# Mutations in a minibinder against a PABC domain-containing protein

An aspartate that hydrogen-bonded to the binder's backbone marked the site on this target, a PABC domain-containing protein from *Adineta steineri*.

Target sequence, possibly a single domain: MDLTDQIVVAGQEPLTAAALANVTPREQKQMLGERLFPLIQRMQPDLAGTITGMLVDFHNNTELLHMLESRESLKAKVEEAFSVFQARRAK

Starting minibinder of 73 residues: MGIKMAKWFLREARRMAGNSPEAKRIVEKAERKIEEIKETYPDDEEKRLDALFDVMYEAHDEIKAVKKKEAAQ

Here is the predicted structure of the unmutated complex.
């Protein structure tokens, strides 16, 4: 996996393979969530935390890393998570 | 499942509440409900997830309403 293709918010450094390899899968998931959050926030300002948490809970770390590398993949997953949350609305 | 979702929700809810005492109370109530849900449904992931969604949705709407009211003066 080439982490140099990673979508990066200004002021944030790309994740390296070494950084990911030095931590547990739980810690990897936290690191991935921290990088996804600002990207998700730009897409869904009101629900960024909820959506980040859904993605982190529902996807493995390989999938989460792919979302960091592909705006299209991330957008699709954010739209899916938003739909799930909206389905709980009203009733 | 749902535990990380609740953690990320609460983190953002605290940011949204800021220094608003009313919004902070909503966050504290949501946090207590989340802990009760974890204790109530330790083995039933589907019921746990459904209950968590209900709490998060309600709290999110309440916080937004409070912040909107406060912004309008």
């Amino acid at each position: 996996m080439d982490l140099t293709d990673q979508i990066v918010v200004a002021g944030q450094e790309p994740l390296t393979a070494a950084a990911l390899a030095n931590v547990t899968p739980r810690e990897q998931k936290q690191m991935l969530g921290e990088r996804l959050f600002p990207l998700i926030q730009r897409m869904q300002p009101d629900l960024a935390g909820t959506i980040t948490g859904m993605l982190v809970d529902f996807h493995n770390n390989t999938e989460l890393l792919h979302m960091l590398e592909s705006r299209e993949s991330l957008k699709a997953k954010v739209e899916e998570a938003f739909s799930v949350f909206q389905a709980r609305r009203a009733k | 499942m749902g535990i990380k979702m609740a953690k990320w929700f609460l983190r953002e809810a605290r940011r949204m509440a800021g220094n608003s005492p009313e919004a902070k109370r909503i966050v504290e109530k949501a946090e207590r409900k989340i802990e009760e849900i974890k204790e109530t449904y330790p083995d039933d992931e589907e019921k746990r997830l459904d209950a968590l969604f209900d709490v998060m949705y309600e709290a999110h709407d309440e916080i937004k309403a409070v912040k909107k009211k406060e912004a309008a003066q």

All structures and outcomes were computed, so statements about binding describe predicted interface quality, untested by experiment.

The aspartate, target Asp57, met the start of binder helix 1, which continued across target Gly33, Gly53 and Gly49. Binder helix 3 covered target Met54 and Phe85, between the charges of Asp46 and Arg88. Each variant was built on and compared with the current lead, initially the starting design.

## G2H and F53W

With G2H in the N-terminal loop and F53W in helix 3, the modelled interface deteriorated. Binder Gly2 had bonded through its backbone to target Asp57, and binder Phe53 had rested against target Met54, Val84, Phe85 and Arg88. The variant could not be placed reliably. Either larger side chain may have fitted poorly.

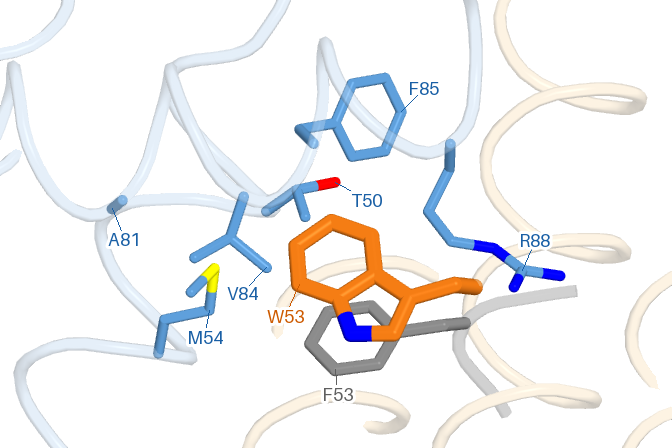
F53W is shown with the old side chain in gray, the new one in orange and target residues, including Met54, Phe85 and Arg88, in blue. Throughout, dashed lines are the polar contacts of just the one model drawn; the description keeps to bonds found in a majority of the models.

## H60F

H60F, in helix 3, gave a predicted loss. The histidine had touched target Asp46 and Leu47 and hydrogen-bonded to the Asp46 backbone. A phenyl ring cannot form that bond, which may have mattered in this background, but no dependable pose emerged to check.

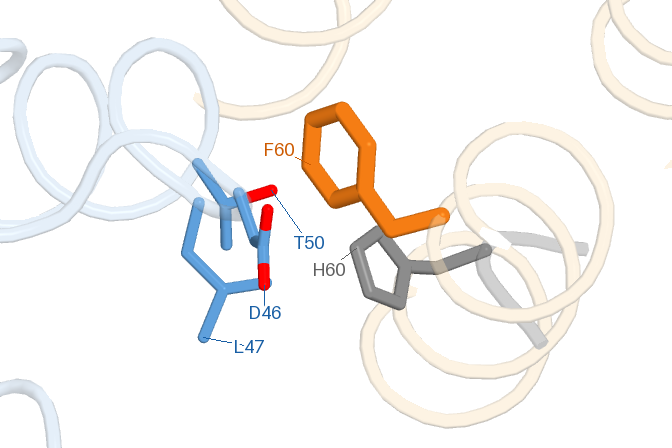
H60F is shown beside target Asp46, Leu47 and Thr50.

## W8M

The helix 1 mutation W8M caused a large predicted loss. Tryptophan had spanned target Gly33, Glu34, Phe37, Thr52 and Gly53, whereas the variant's placement was uncertain. Glycines leave a helix surface shallow and open, and a flat ring probably covers it better than flexible methionine.

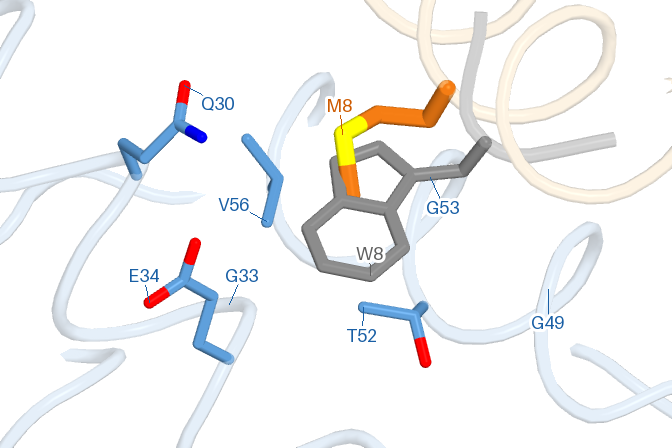
W8M is shown with target Gly33, Glu34, Thr52 and Gly53.

## K4F

K4F, near the start of helix 1, greatly improved the modelled interface and became the current lead. Phenylalanine kept the lysine's contacts with target Lys29, Val56 and Asp57, including the backbone bond, and added Arg26 and Gln30. Binder Met5 also reached target Phe58. The ring probably suited the valine and the hydrocarbon stems of the surrounding side chains, while removing a positive charge from a basic neighbourhood.

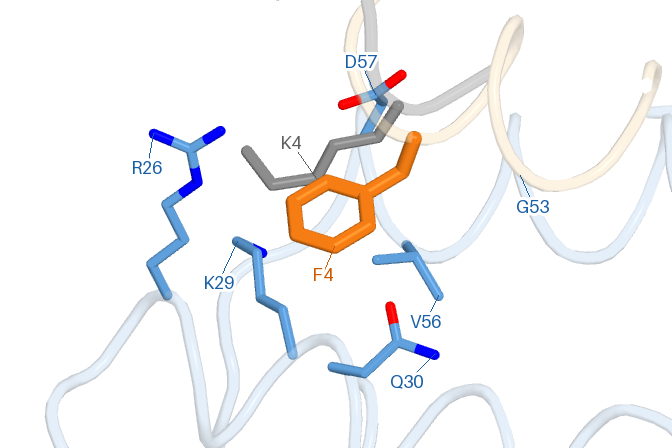
K4F is shown among target Arg26, Lys29, Gln30, Val56 and Asp57.

## H60F in the K4F background

Repeated on the current lead, H60F left the modelled interface essentially unchanged and was not kept. Phenylalanine touched target Leu47 but no longer Asp46, and binder Lys64 lost its salt bridge to that aspartate. The stronger predicted anchoring by binder Phe4 may have made these contacts more dispensable.

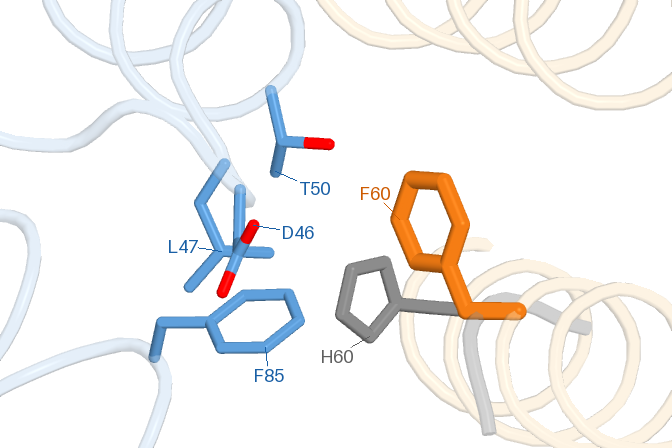
H60F is shown with target Asp46, Leu47, Thr50 and Phe85.

## R15N and D54F

Together, R15N in helix 1 and D54F in helix 3 brought neither a predicted gain nor a loss, and the current lead stood. Binder Arg15 had only grazed target Gln41, while binder Asp54 had formed a salt bridge with target Arg88. Neither replacement made lasting contact, suggesting that the original interactions were expendable.

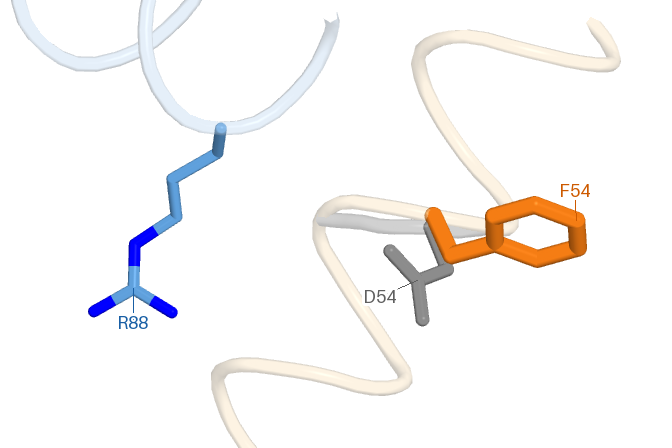
D54F is shown near target Arg88.

## E12I and H60R

The modelled interface deteriorated sharply with E12I in helix 1 and H60R in helix 3. Binder Glu12 had lain against target Phe37 and Gly49, and binder His60 against target Asp46 and Leu47. Arginine might seem a natural partner for the aspartate, but no reliable pose resulted, and the loss could not be assigned to either mutation.

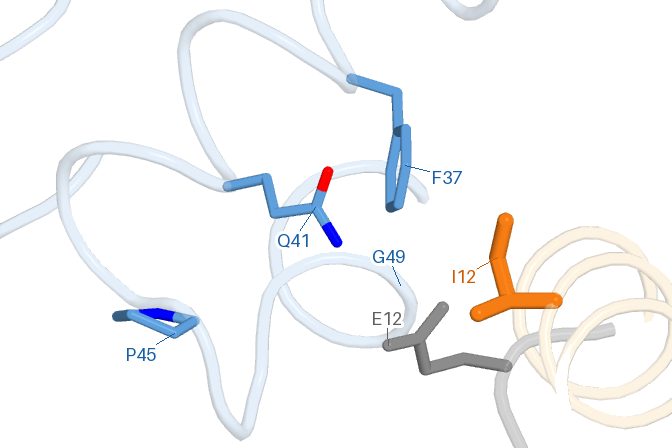
E12I is shown with target Phe37, Gln41, Pro45 and Gly49.

## M5R and D50W

Combining M5R in helix 1 with D50W in helix 3 produced a large predicted loss. Arginine formed a salt bridge with target Asp57 but gave up the methionine's packing against Gly53, Met54 and Phe58. Binder Met1 and Gly2 also lost contacts. The tryptophan lay against target Val84 and Arg88, replacing a backbone bond to Arg88. The new interactions apparently could not offset the lost ones, although neither mutation was tested alone.

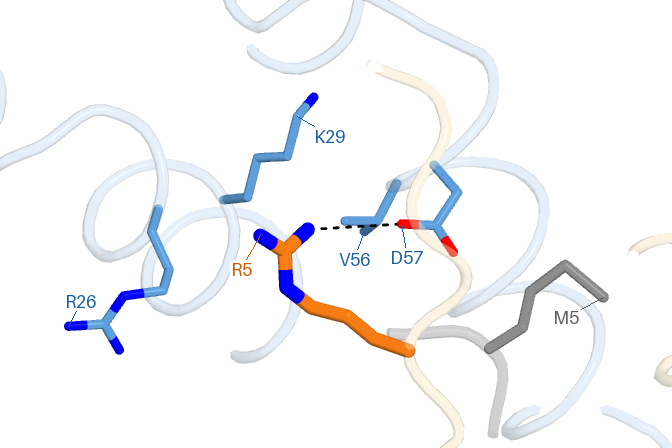
M5R is shown near target Arg26, Lys29, Val56 and Asp57, with the old binder superimposed on the new pose.

## E12Y

E12Y alone, in helix 1, made the modelled interface deteriorate markedly. Tyrosine kept contact with target Gly49, exchanged Phe37 for Asp46 and hydrogen-bonded to the backbone of Pro45 and Asp46. In helix 3, binder Tyr57 gained a bond to target Arg89 but left Arg88, and binder Asp61 lost its salt bridge to Arg89. Accommodating the ring may have disturbed how both helices sat.

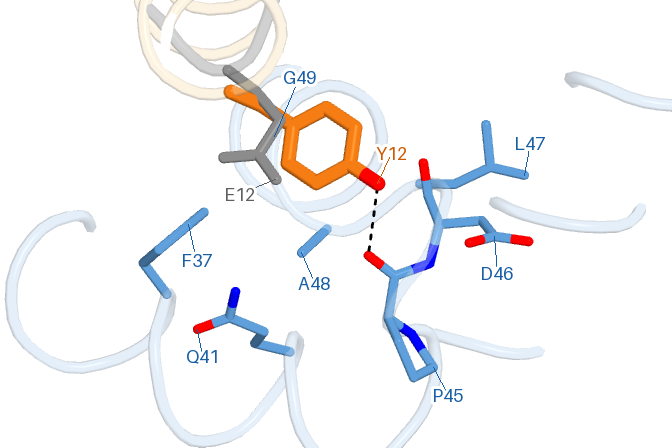
E12Y is shown with target Phe37, Pro45, Asp46 and Gly49.

## F4S

A predicted loss followed F4S in helix 1. Serine hydrogen-bonded to target Asp57 but lacked the ring's packing against Arg26, Lys29, Gln30 and Val56. Binder Ile3 lost its backbone bond to Asp57, and binder Met5 and Leu49 parted from target Phe58. The ring thus seemed to support neighbouring contacts as well as its own.

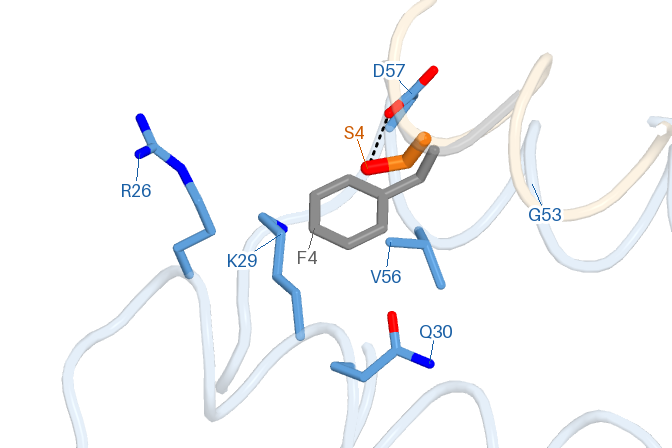
F4S is shown among target Arg26, Lys29, Val56 and Asp57.

## F9Y and F53L

The variant carrying F9Y in helix 1 and F53L in helix 3 showed a predicted loss. Either ring at binder position 9 merely brushed target Gly49 and Thr50. Leucine retained target Met54 and Arg88 but lost Phe58, Val84 and Phe85, while binder His60 gained a bond to target Asp46. Reduced hydrophobic coverage was a plausible cause, though F53L was not isolated.

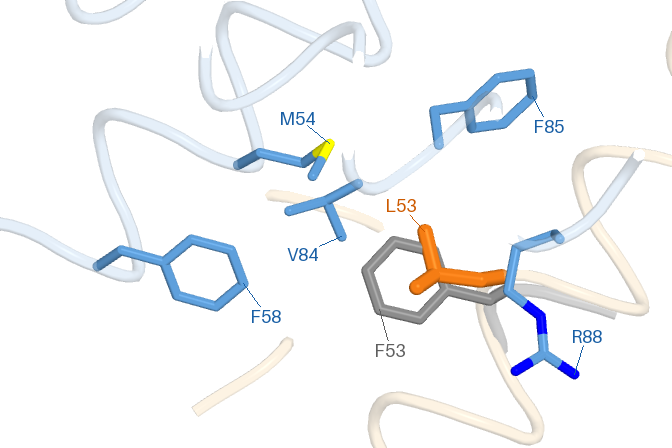
F53L is shown with target Met54, Phe58, Val84, Phe85 and Arg88.

## F4G

With F4G in helix 1, the modelled interface deteriorated severely. Only the backbone bond to target Asp57 survived at this position, and binder Met1 and Tyr57 also lost packing. Glycine offers no side chain and tends to loosen helices, which may explain why it fared worse than serine.

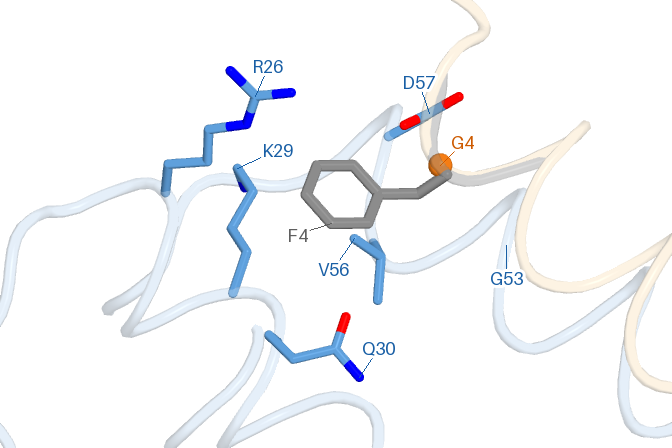
F4G is shown with target Arg26, Lys29, Gln30, Val56 and Asp57.

## D54T

D54T, in helix 3, yielded a predicted gain and was carried forward. Threonine gave up the salt bridge to target Arg88 and made no persistent contact of its own. Binder Lys64 gained packing against target Asp46, while binder Tyr57 lost contact with Arg88. These changes did not readily explain the gain.

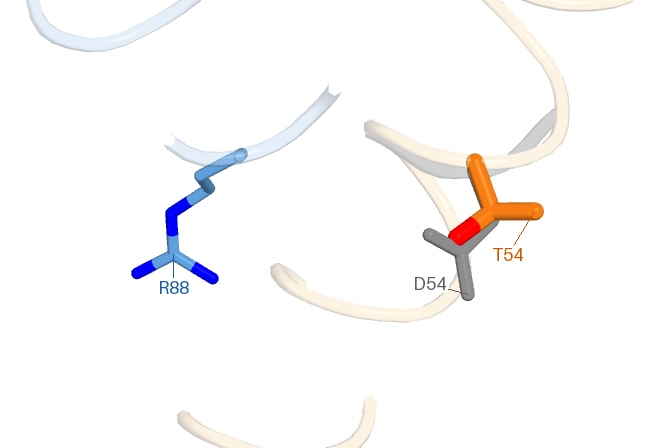
D54T is shown beside target Arg88.

## Y57W

The modelled interface held level with Y57W in helix 3, which was not adopted. Tryptophan kept the tyrosine's contacts with target Phe85 and Arg89, added Gln86 and hydrogen-bonded to the Phe85 backbone. Binder Phe53, however, lost contact with target Phe58, possibly cancelling any benefit.

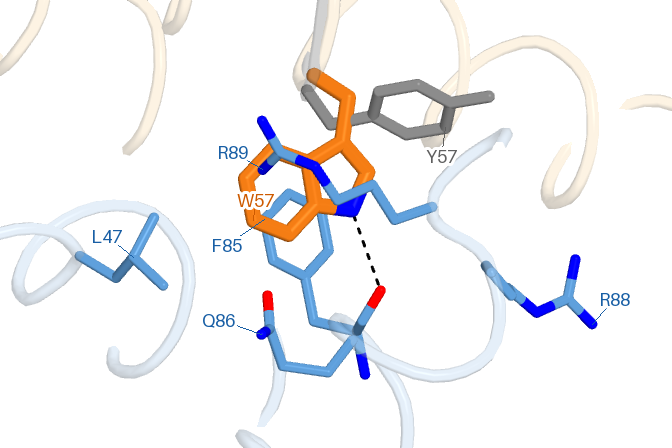
Y57W is shown with target Phe85, Gln86, Arg88 and Arg89.

## M1S and W8N

Pairing M1S in the N-terminal loop with W8N in helix 1 led to a predicted loss. Binder Met1 had rested on target Asp57 and Phe58, whereas serine scarcely reached Asp57. Asparagine retained only target Gly49 and Gly53 from the tryptophan's broad footprint, and binder Met5 lost much of its packing. This agreed with a preference for a ring at position 8, although M1S may have contributed.

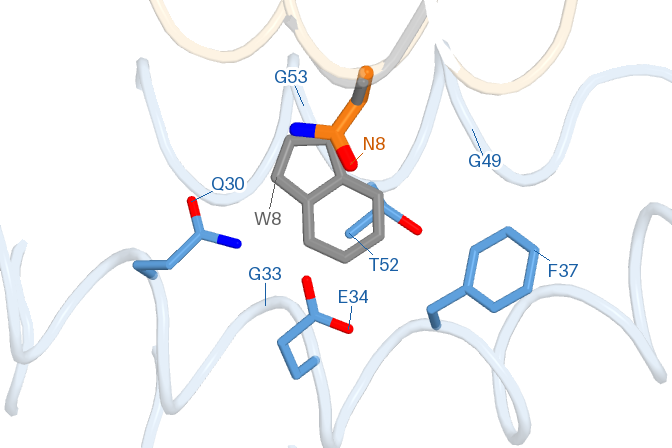
W8N is shown with target Gly33, Phe37, Gly49 and Gly53.

## I3E and W8F

The modelled interface improved with I3E and W8F, both in helix 1, and the pair was retained. Glutamate replaced the isoleucine's packing against target Arg26 with a salt bridge and kept the backbone bond to Asp57. Phenylalanine preserved the tryptophan's contacts except target Phe37, and binder Lys7 gained packing against target Gln30. Charge pairing and a still-flat ring offered a plausible explanation, but their contributions were not separated.

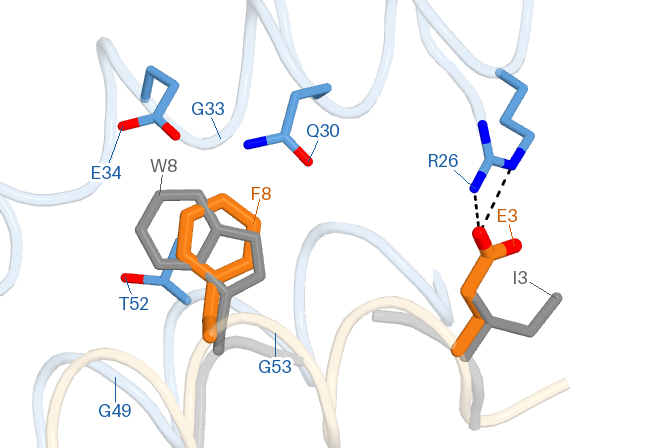
W8F and I3E are shown with target Arg26, Gln30, Gly33, Glu34 and Gly53.

## The design with I3E, K4F, W8F and D54T

The best design overall carried these four mutations and represented a large predicted gain over the start.

Final sequence: MGEFMAKFFLREARRMAGNSPEAKRIVEKAERKIEEIKETYPDDEEKRLDALFTVMYEAHDEIKAVKKKEAAQ

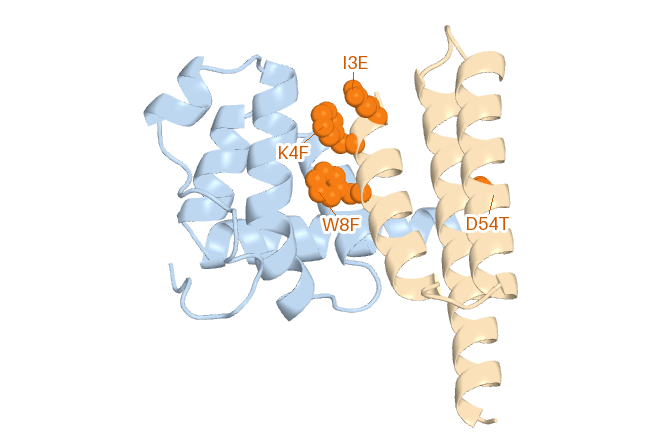
The whole final complex is shown with the target in pale blue, the binder in pale orange and the side chains that differ from the start as orange spheres.

## What the predictions favored

On binder helix 1, the predictions favored phenylalanine at position 4, against target Arg26, Lys29, Gln30 and Val56, and an aromatic ring at position 8 over the glycine-rich surface. Binder Met5 supplied nonpolar contact with target Met54 and Phe58, while the backbone of binder positions 2 to 5 engaged target Asp57. On helix 3, binder Phe53 covered target Met54, Phe58 and Phe85, and either tyrosine or tryptophan served at position 57.

Around this core, the best model paired binder Glu3, Arg11, Asp50, Asp61 and Lys64 with target Arg26, Glu34, Arg88, Arg89 and Asp46, respectively. A salt bridge was no guarantee of a predicted gain, however: at binder position 54, threonine was preferred to a charge-paired aspartate.

The predictions argued against lysine or small residues at binder position 4, non-aromatic residues at position 8 and tyrosine in place of Glu12. Phenylalanine at position 60 was neutral at best. Replacing binder Met5 or Phe53 also looked unfavorable, although that evidence came only from paired mutations.